# Fitting a minibinder to the helices and strand of ZapA

ZapA, a cell division protein from Bacillales, posed a mixed chemical problem. The site combined a largely hydrophobic helical surface, a rim of charged side chains and an exposed strand edge offering backbone hydrogen bonds. A 73-residue minibinder had to accommodate all three.

Target sequence: MANNEKNRIITTIYGQEYTIVGSEPTDHLKKVAQIVDGKMHEIGAQNRALDSGRLAVLTAVNMTHDYLLLLEKYRELESRLENS

Starting binder: SPEAELLRKMAIALQIAAKEMPEAAEELIQALADHAEENGDETLAKFVRQLREAIEEAEGDTLEADFDLDVDS

Modelled complex:
């Protein structure tokens, strides 16, 4: 019942195959996968001794940090607009 | 929404980490939950709940990209 309209793509992220499932257009899902893949390659190039598991964790940490920084900036801007 | 885009990318990375190193990934996810609680961040708290459900329900190498968050409010 709940999964009738989901798209599925098969993609490779840092040398491993995954199936990404979501309601977004397949081109968008591919772009998300490409961005995550690119980030893993970037971090891996800076940390060549990391195995794939630790690299995935470090990538998740980096993306979490980016999200929290963006949220702080967005909340500050939104507060200014609401107070105006 | 920039927030929704970053959350989706973060969610994909966290799910990959959970498949590769479940205990390390859970430590990070718990840190996010703690941060959400400390700051009253209901959006992040909801994200953490949905992320944990996606990880528990995952079939093989499947990654969930849909998260129902109020980031457009």
């Amino acid at each position: 019942m709940a999964n009738n309209e989901k798209n599925r793509i098969i993609t490779t992220i840092y040398g491993q195959e995954y199936t990404i499932v979501g309601s977004e257009p397949t081109d968008h899902l591919k772009k998300v996968a490409q961005i995550v893949d690119g980030k893993m390659h970037e971090i891996g190039a800076q940390n060549r001794a990391l195995d794939s598991g630790r690299l995935a964790v470090l990538t998740a940490v980096n993306m979490t940090h980016d999200y929290l920084l963006l949220l702080e900036k967005y909340r500050e801007l939104e507060s200014r607009l609401e107070n105006s | 929404s920039p927030e929704a885009e970053l959350l989706r990318k973060m969610a994909i990375a966290l799910q990959i980490a959970a498949k590769e190193m479940p205990e390390a990934a859970e430590e990070l996810i718990q840190a996010l939950a703690d941060h959400a609680e400390e700051n009253g961040d209901e959006t992040l708290a909801k994200f953490v709940r949905q992320l944990r459900e996606a990880i528990e329900e995952a079939e093989g190498d499947t990654l969930e990209a849909d998260f129902d968050l109020d980031v457009d409010s």

All structures, and all gains, losses and unchanged outcomes, were computational estimates rather than measurements. Each design was made from the current lead, initially the starting binder, and compared with it. Substitutions always refer to the binder, and their contact partners to ZapA.

## Design 1

The substitutions were E to R at position 5 and L to N at 63. The glutamate had hydrogen-bonded to ZapA's H28, while the leucine lay against Y18 and I20 and paired with the target strand.

Predicted affinity fell sharply, and no reliable complex emerged. Losing hydrophobic cover beside the strand may have mattered, but neither change was tested alone.

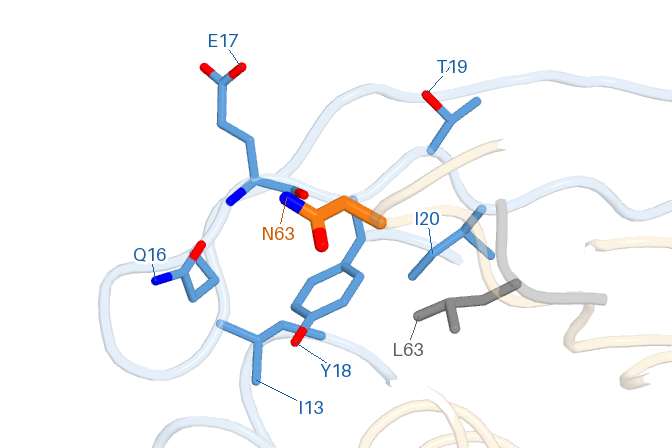
L to N at 63, overlaid on the earlier pose near ZapA's Y18, T19 and I20, with the old side chain gray, the new one orange and target residues blue. Here and below, any dashes link polar atoms that lie close in one sampled model; the text counts only contacts that most of the models share.

## Design 2

This design changed E to K at position 3, A to Y at 13 and H to R at 35. The original residues touched ZapA's Y67, A60 and L68, respectively.

It was predicted to bind far more weakly. The lysine and arginine kept those partners, and the tyrosine reached additional residues, including V36, K39 and M40. However, binder R8 lost its salt bridge to E24. The ring probably crowded a space suited to a small side chain.

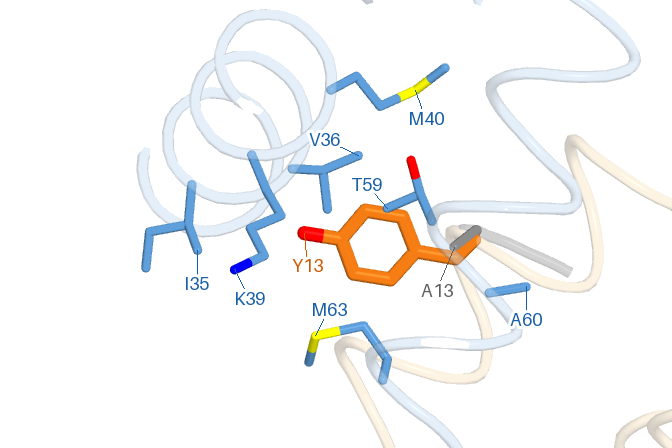
A to Y at 13, among ZapA's V36, K39, M40, T59, A60 and M63.

## Design 3

Here T became V at position 43, and L became F at 44. Only the leucine had a steady partner, ZapA's Y67.

Predicted affinity fell. The phenylalanine still met Y67 and the valine stayed off the interface, so the contacts left the decline unexplained.

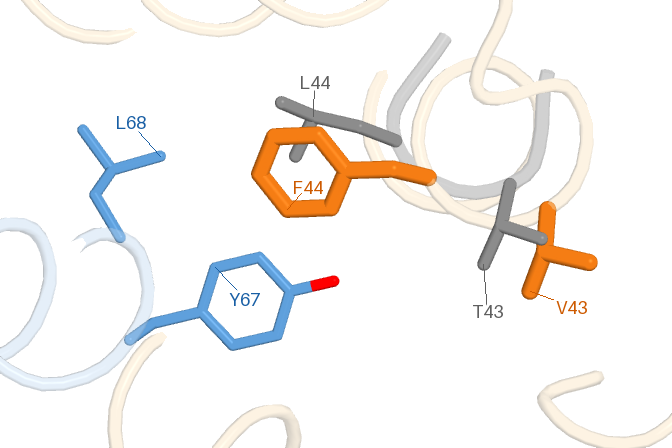
L to F at 44 and T to V at 43, near ZapA's Y67 and L68.

## Design 4

Three substitutions came together: I to Q at position 16, A to L at 17 and D to N at 66. The isoleucine had rested on ZapA's I13 and Y18, and the alanine on A56 and V57. The aspartate bonded to K6 and S23.

A steep fall in predicted affinity followed, with no dependable pose. Polarity at 16 or bulk at 17 could have disrupted the close hydrophobic fit.

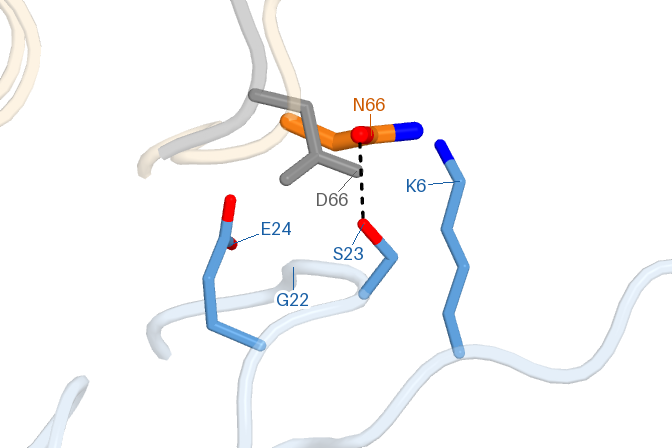
D to N at 66, beside ZapA's K6, G22 and S23.

## Design 5

The changes were L to M at position 28, which touched ZapA's A60 and V61, and D to G at 66, which bonded to K6 and S23.

Predicted affinity held steady, and the starting binder remained the current lead. Methionine preserved the packing. Glycine exchanged the aspartate's interactions for a backbone hydrogen bond to V21, suggesting that the salt bridge was dispensable.

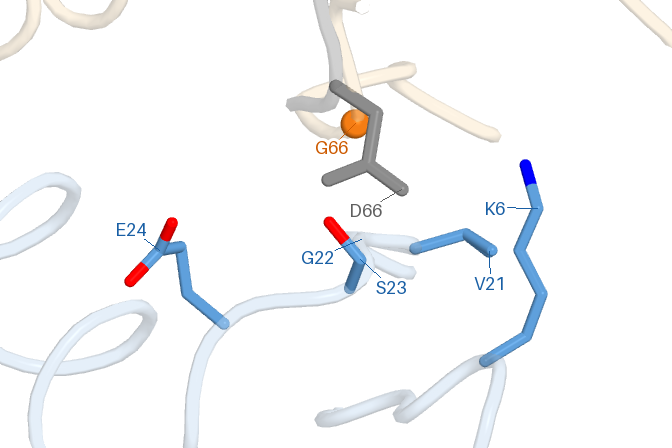
D to G at 66, near ZapA's K6, V21 and S23.

## Design 6

This design made D to N at position 61, L to I at 63, A to L at 65 and D to N at 66. The first three had paired with ZapA's backbone at T19 and V21, with 61 touching Y18 and 63 touching Y18 and I20. The last bonded to K6 and S23.

Predicted affinity rose, and all four were carried into the current lead. Strand pairing survived, binder N61 added a hydrogen bond to the backbone of E17, and N66 gave up the salt bridge. The isoleucine no longer met I20, but binder L65 covered both I20 and L29. That extra burial plausibly helped, although no substitution was isolated.

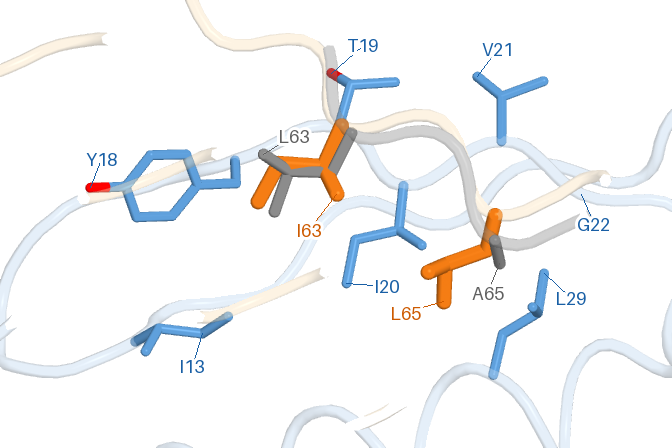
L to I at 63 and A to L at 65, along ZapA's Y18, I20, V21 and L29.

## Design 7

Next came A to S at position 13, M to K at 21 and E to Q at 64. The alanine had touched ZapA's T59 and A60, the methionine touched G53, R54 and V57, and the glutamate formed a salt bridge with K6.

The design was predicted to bind about as tightly and was not retained. Serine, being small, kept the alanine's partners. Placing lysine near the positive R54 and losing the bridge to K6 brought no evident net penalty.

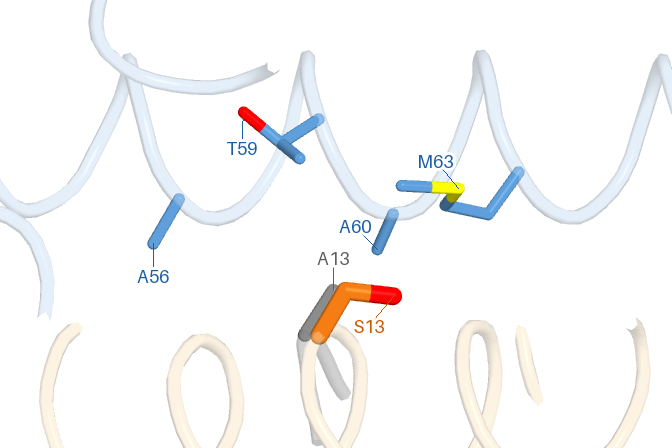
A to S at 13, facing ZapA's A56, T59 and A60.

## Design 8

The substitutions were R to A at position 8, M to V at 10, L to F at 65 and N to D at 66. In order, the old residues had engaged ZapA's E24; M63, T64 and Y67; I20 and L29; and K6 and S23.

Predicted affinity barely moved, leaving the current lead in place. The bridge to E24 disappeared and valine reached only M63. Meanwhile, phenylalanine extended to E24, H28 and V32, and aspartate restored the bridge to K6. Gains and losses may have cancelled.

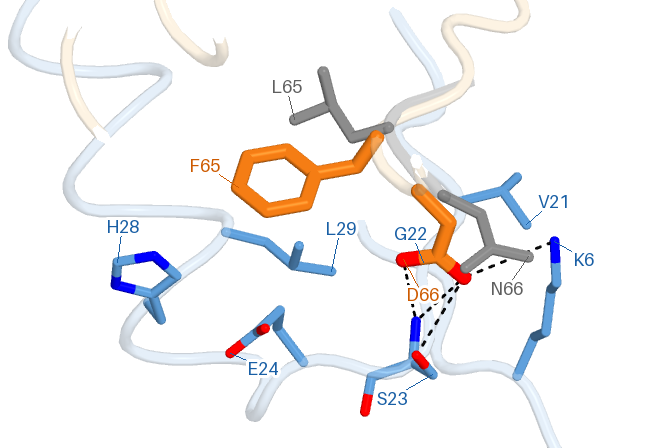
L to F at 65 and N to D at 66, near ZapA's K6, S23, H28 and L29.

## Design 9

This design combined L to D at position 7, M to L at 10, A to V at 17 and L to A at 65. Positions 7 and 10 had shared ZapA's Y67, 17 touched A56 and V57, and 65 covered I20 and L29.

It was predicted to bind much more weakly. Positions 10 and 17 kept their partners and the aspartate hydrogen-bonded to Y67, but alanine left I20 and L29. Lost burial, a partly buried charge or crowding by valine could each have contributed.

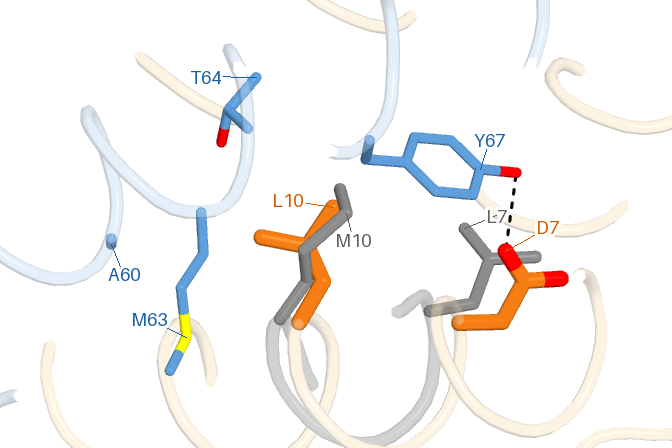
M to L at 10 and L to D at 7, against ZapA's M63, T64 and Y67.

## Design 10

Here I became N at position 16, and L became I at 65. The former had contacted ZapA's I13, Y18 and A56, the latter I20 and L29.

Predicted affinity dropped steeply, and the binder found no convincing placement. As in design 4, an amide had replaced the isoleucine at 16, suggesting that this patch needed a hydrophobic partner. The altered branching at 65 could also have been responsible.

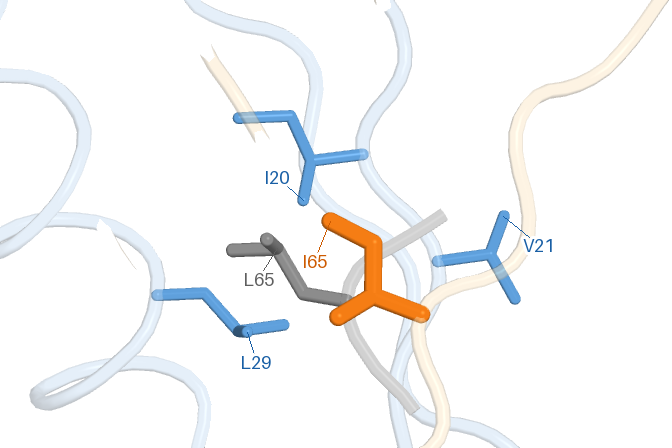
L to I at 65, near ZapA's I20, V21 and L29.

## Design 11

The changes were P to F at position 2, E to W at 3 and M to V at 10. Proline had grazed ZapA's L70, glutamate touched Y67 and L71, and methionine spanned M63, T64 and Y67.

Predicted affinity was essentially unchanged, so none was kept. Phenylalanine settled on L70 and tryptophan spread from Y67 to Y74, while valine again reached only M63. The added aromatic contact may merely have offset packing lost nearby.

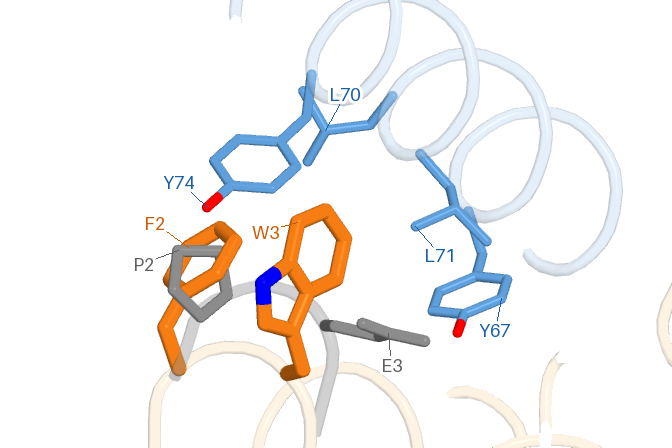
E to W at 3 and P to F at 2, beside ZapA's Y67, L70, L71 and Y74.

## Design 12

This design introduced L to T at position 6, E to S at 20, L to Y at 44 and L to E at 65. In order, the old residues had touched ZapA's D66, Y67 and L70; G53; Y67; and I20 and L29.

The result was a large fall in predicted affinity. Threonine and tyrosine each met only Y67, and serine scarcely reached G53. Glutamate lost L29 and placed a charge beside the nonpolar I20, a likely cost.

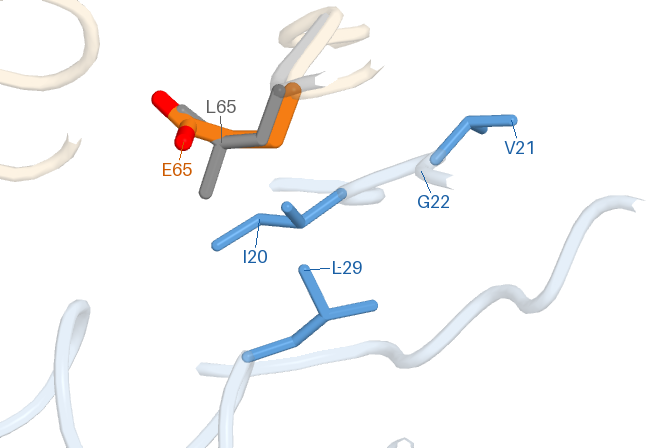
L to E at 65, near ZapA's I20, V21 and L29.

## Design 13

Tyrosine entered twice: L to Y at position 28 and N to Y at 39. The leucine had lain on ZapA's A60 and V61, while the asparagine only brushed R75.

Predicted affinity stayed level, as did the choice of current lead. Binder Y28 kept its packing and hydrogen-bonded to T64, while Y39 had no lasting partner. Position 28 apparently had room for a ring.

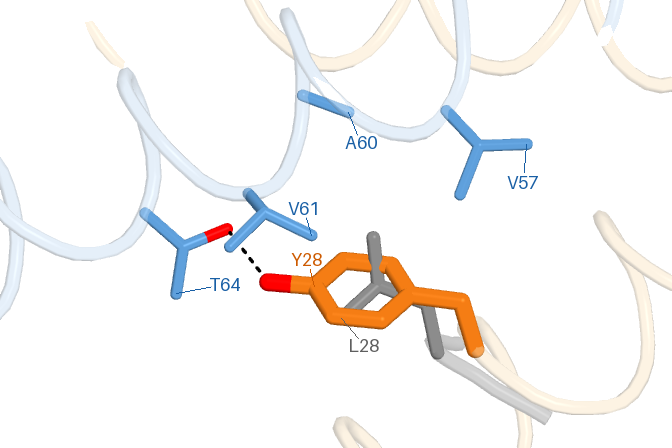
L to Y at 28, beside ZapA's A60, V61 and T64.

## Design 14

The substitutions were L to Q at position 6, K to L at 9 and E to N at 64. The leucine had touched ZapA's D66, Y67 and L70, the lysine lay across I35, V36 and M63, and the glutamate paired with K6.

This design was predicted to bind more tightly and became the current lead. Binder L9 kept the lysine's partners and added V32, while Q6 hydrogen-bonded to the backbone of M63. Binder N64 lost the salt bridge, but E5 gained one with K31. Removing a charge from a hydrophobic patch was a plausible, though unisolated, benefit.

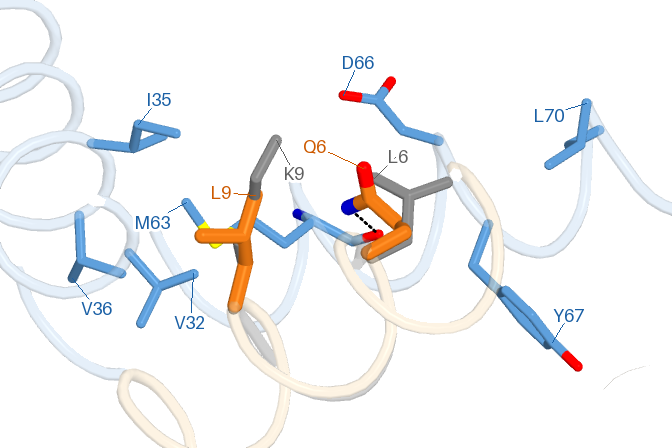
K to L at 9 and L to Q at 6, near ZapA's V32, I35, V36, M63 and Y67.

## Design 15

Here L became T at position 32, and D became A at 41. The leucine had packed against ZapA's T64, and the aspartate made only glancing contact with Y67 and L71.

Predicted affinity rose, and both joined the current lead. Threonine hardly touched T64 and alanine merely skimmed R75, although binder E5 now rested on H28. These contacts did not readily explain the gain.

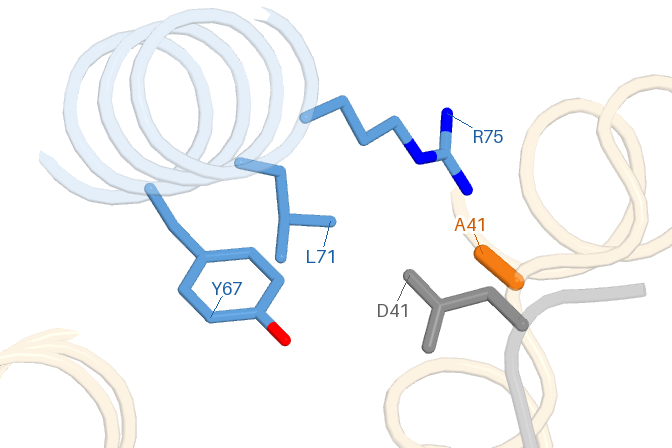
D to A at 41, near ZapA's Y67, L71 and R75.

## Design 16

This design changed E to A at position 3, E to R at 5, L to A at 14 and I to Y at 16. In order, the old residues had engaged ZapA's Y67; H28 and K31; A60; and I13 and Y18.

It was predicted to bind more weakly. Tyrosine added M40, A56 and a hydrogen bond to the backbone of I13, but the other three largely withdrew from the target. Their losses, including the salt bridge to K31, may have outweighed any gain.

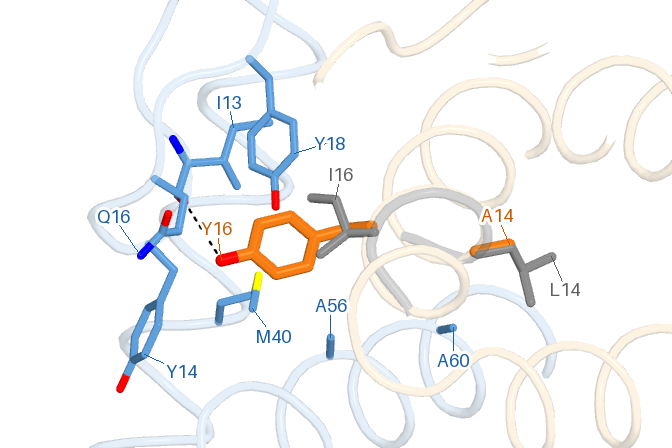
I to Y at 16 and L to A at 14, near ZapA's I13, Y18, M40, A56 and A60.

## What the predictions favored

Design 15 was the best overall, carrying the substitutions from designs 6, 14 and 15. It had a confidently modelled interface and was predicted to bind far more tightly than the starting binder.

Final binder: SPEAEQLRLMAIALQIAAKEMPEAAEELIQATADHAEENGAETLAKFVRQLREAIEEAEGNTINLNFDLDVDS

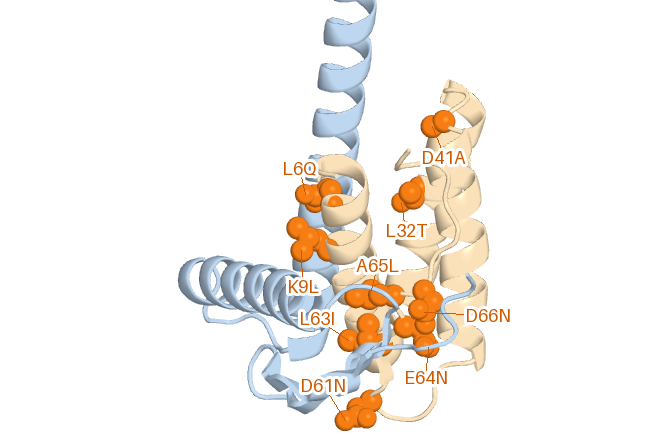
The final complex, with ZapA pale blue, the binder pale orange and side chains differing from the start as orange spheres.

The predictions favored a hydrophobic face on the binder's first helix, with leucine at 9, methionine at 10 and isoleucine at 16, and small residues at 13 and 17 facing ZapA's A56 to A60. They also favored backbone pairing from binder positions 61 to 65 with ZapA's T19 and V21, backed by nonpolar side chains at 63 and 65.

At the margins, the best design used glutamine at 6 and glutamate at 5 for polar contacts, while salt bridges to ZapA's K6 appeared optional. Because substitutions came in groups, the warnings remained inferences: avoid amides at 16, bulk at 13 or 17, arginine at 5, asparagine at 63, and a small or charged residue at 65.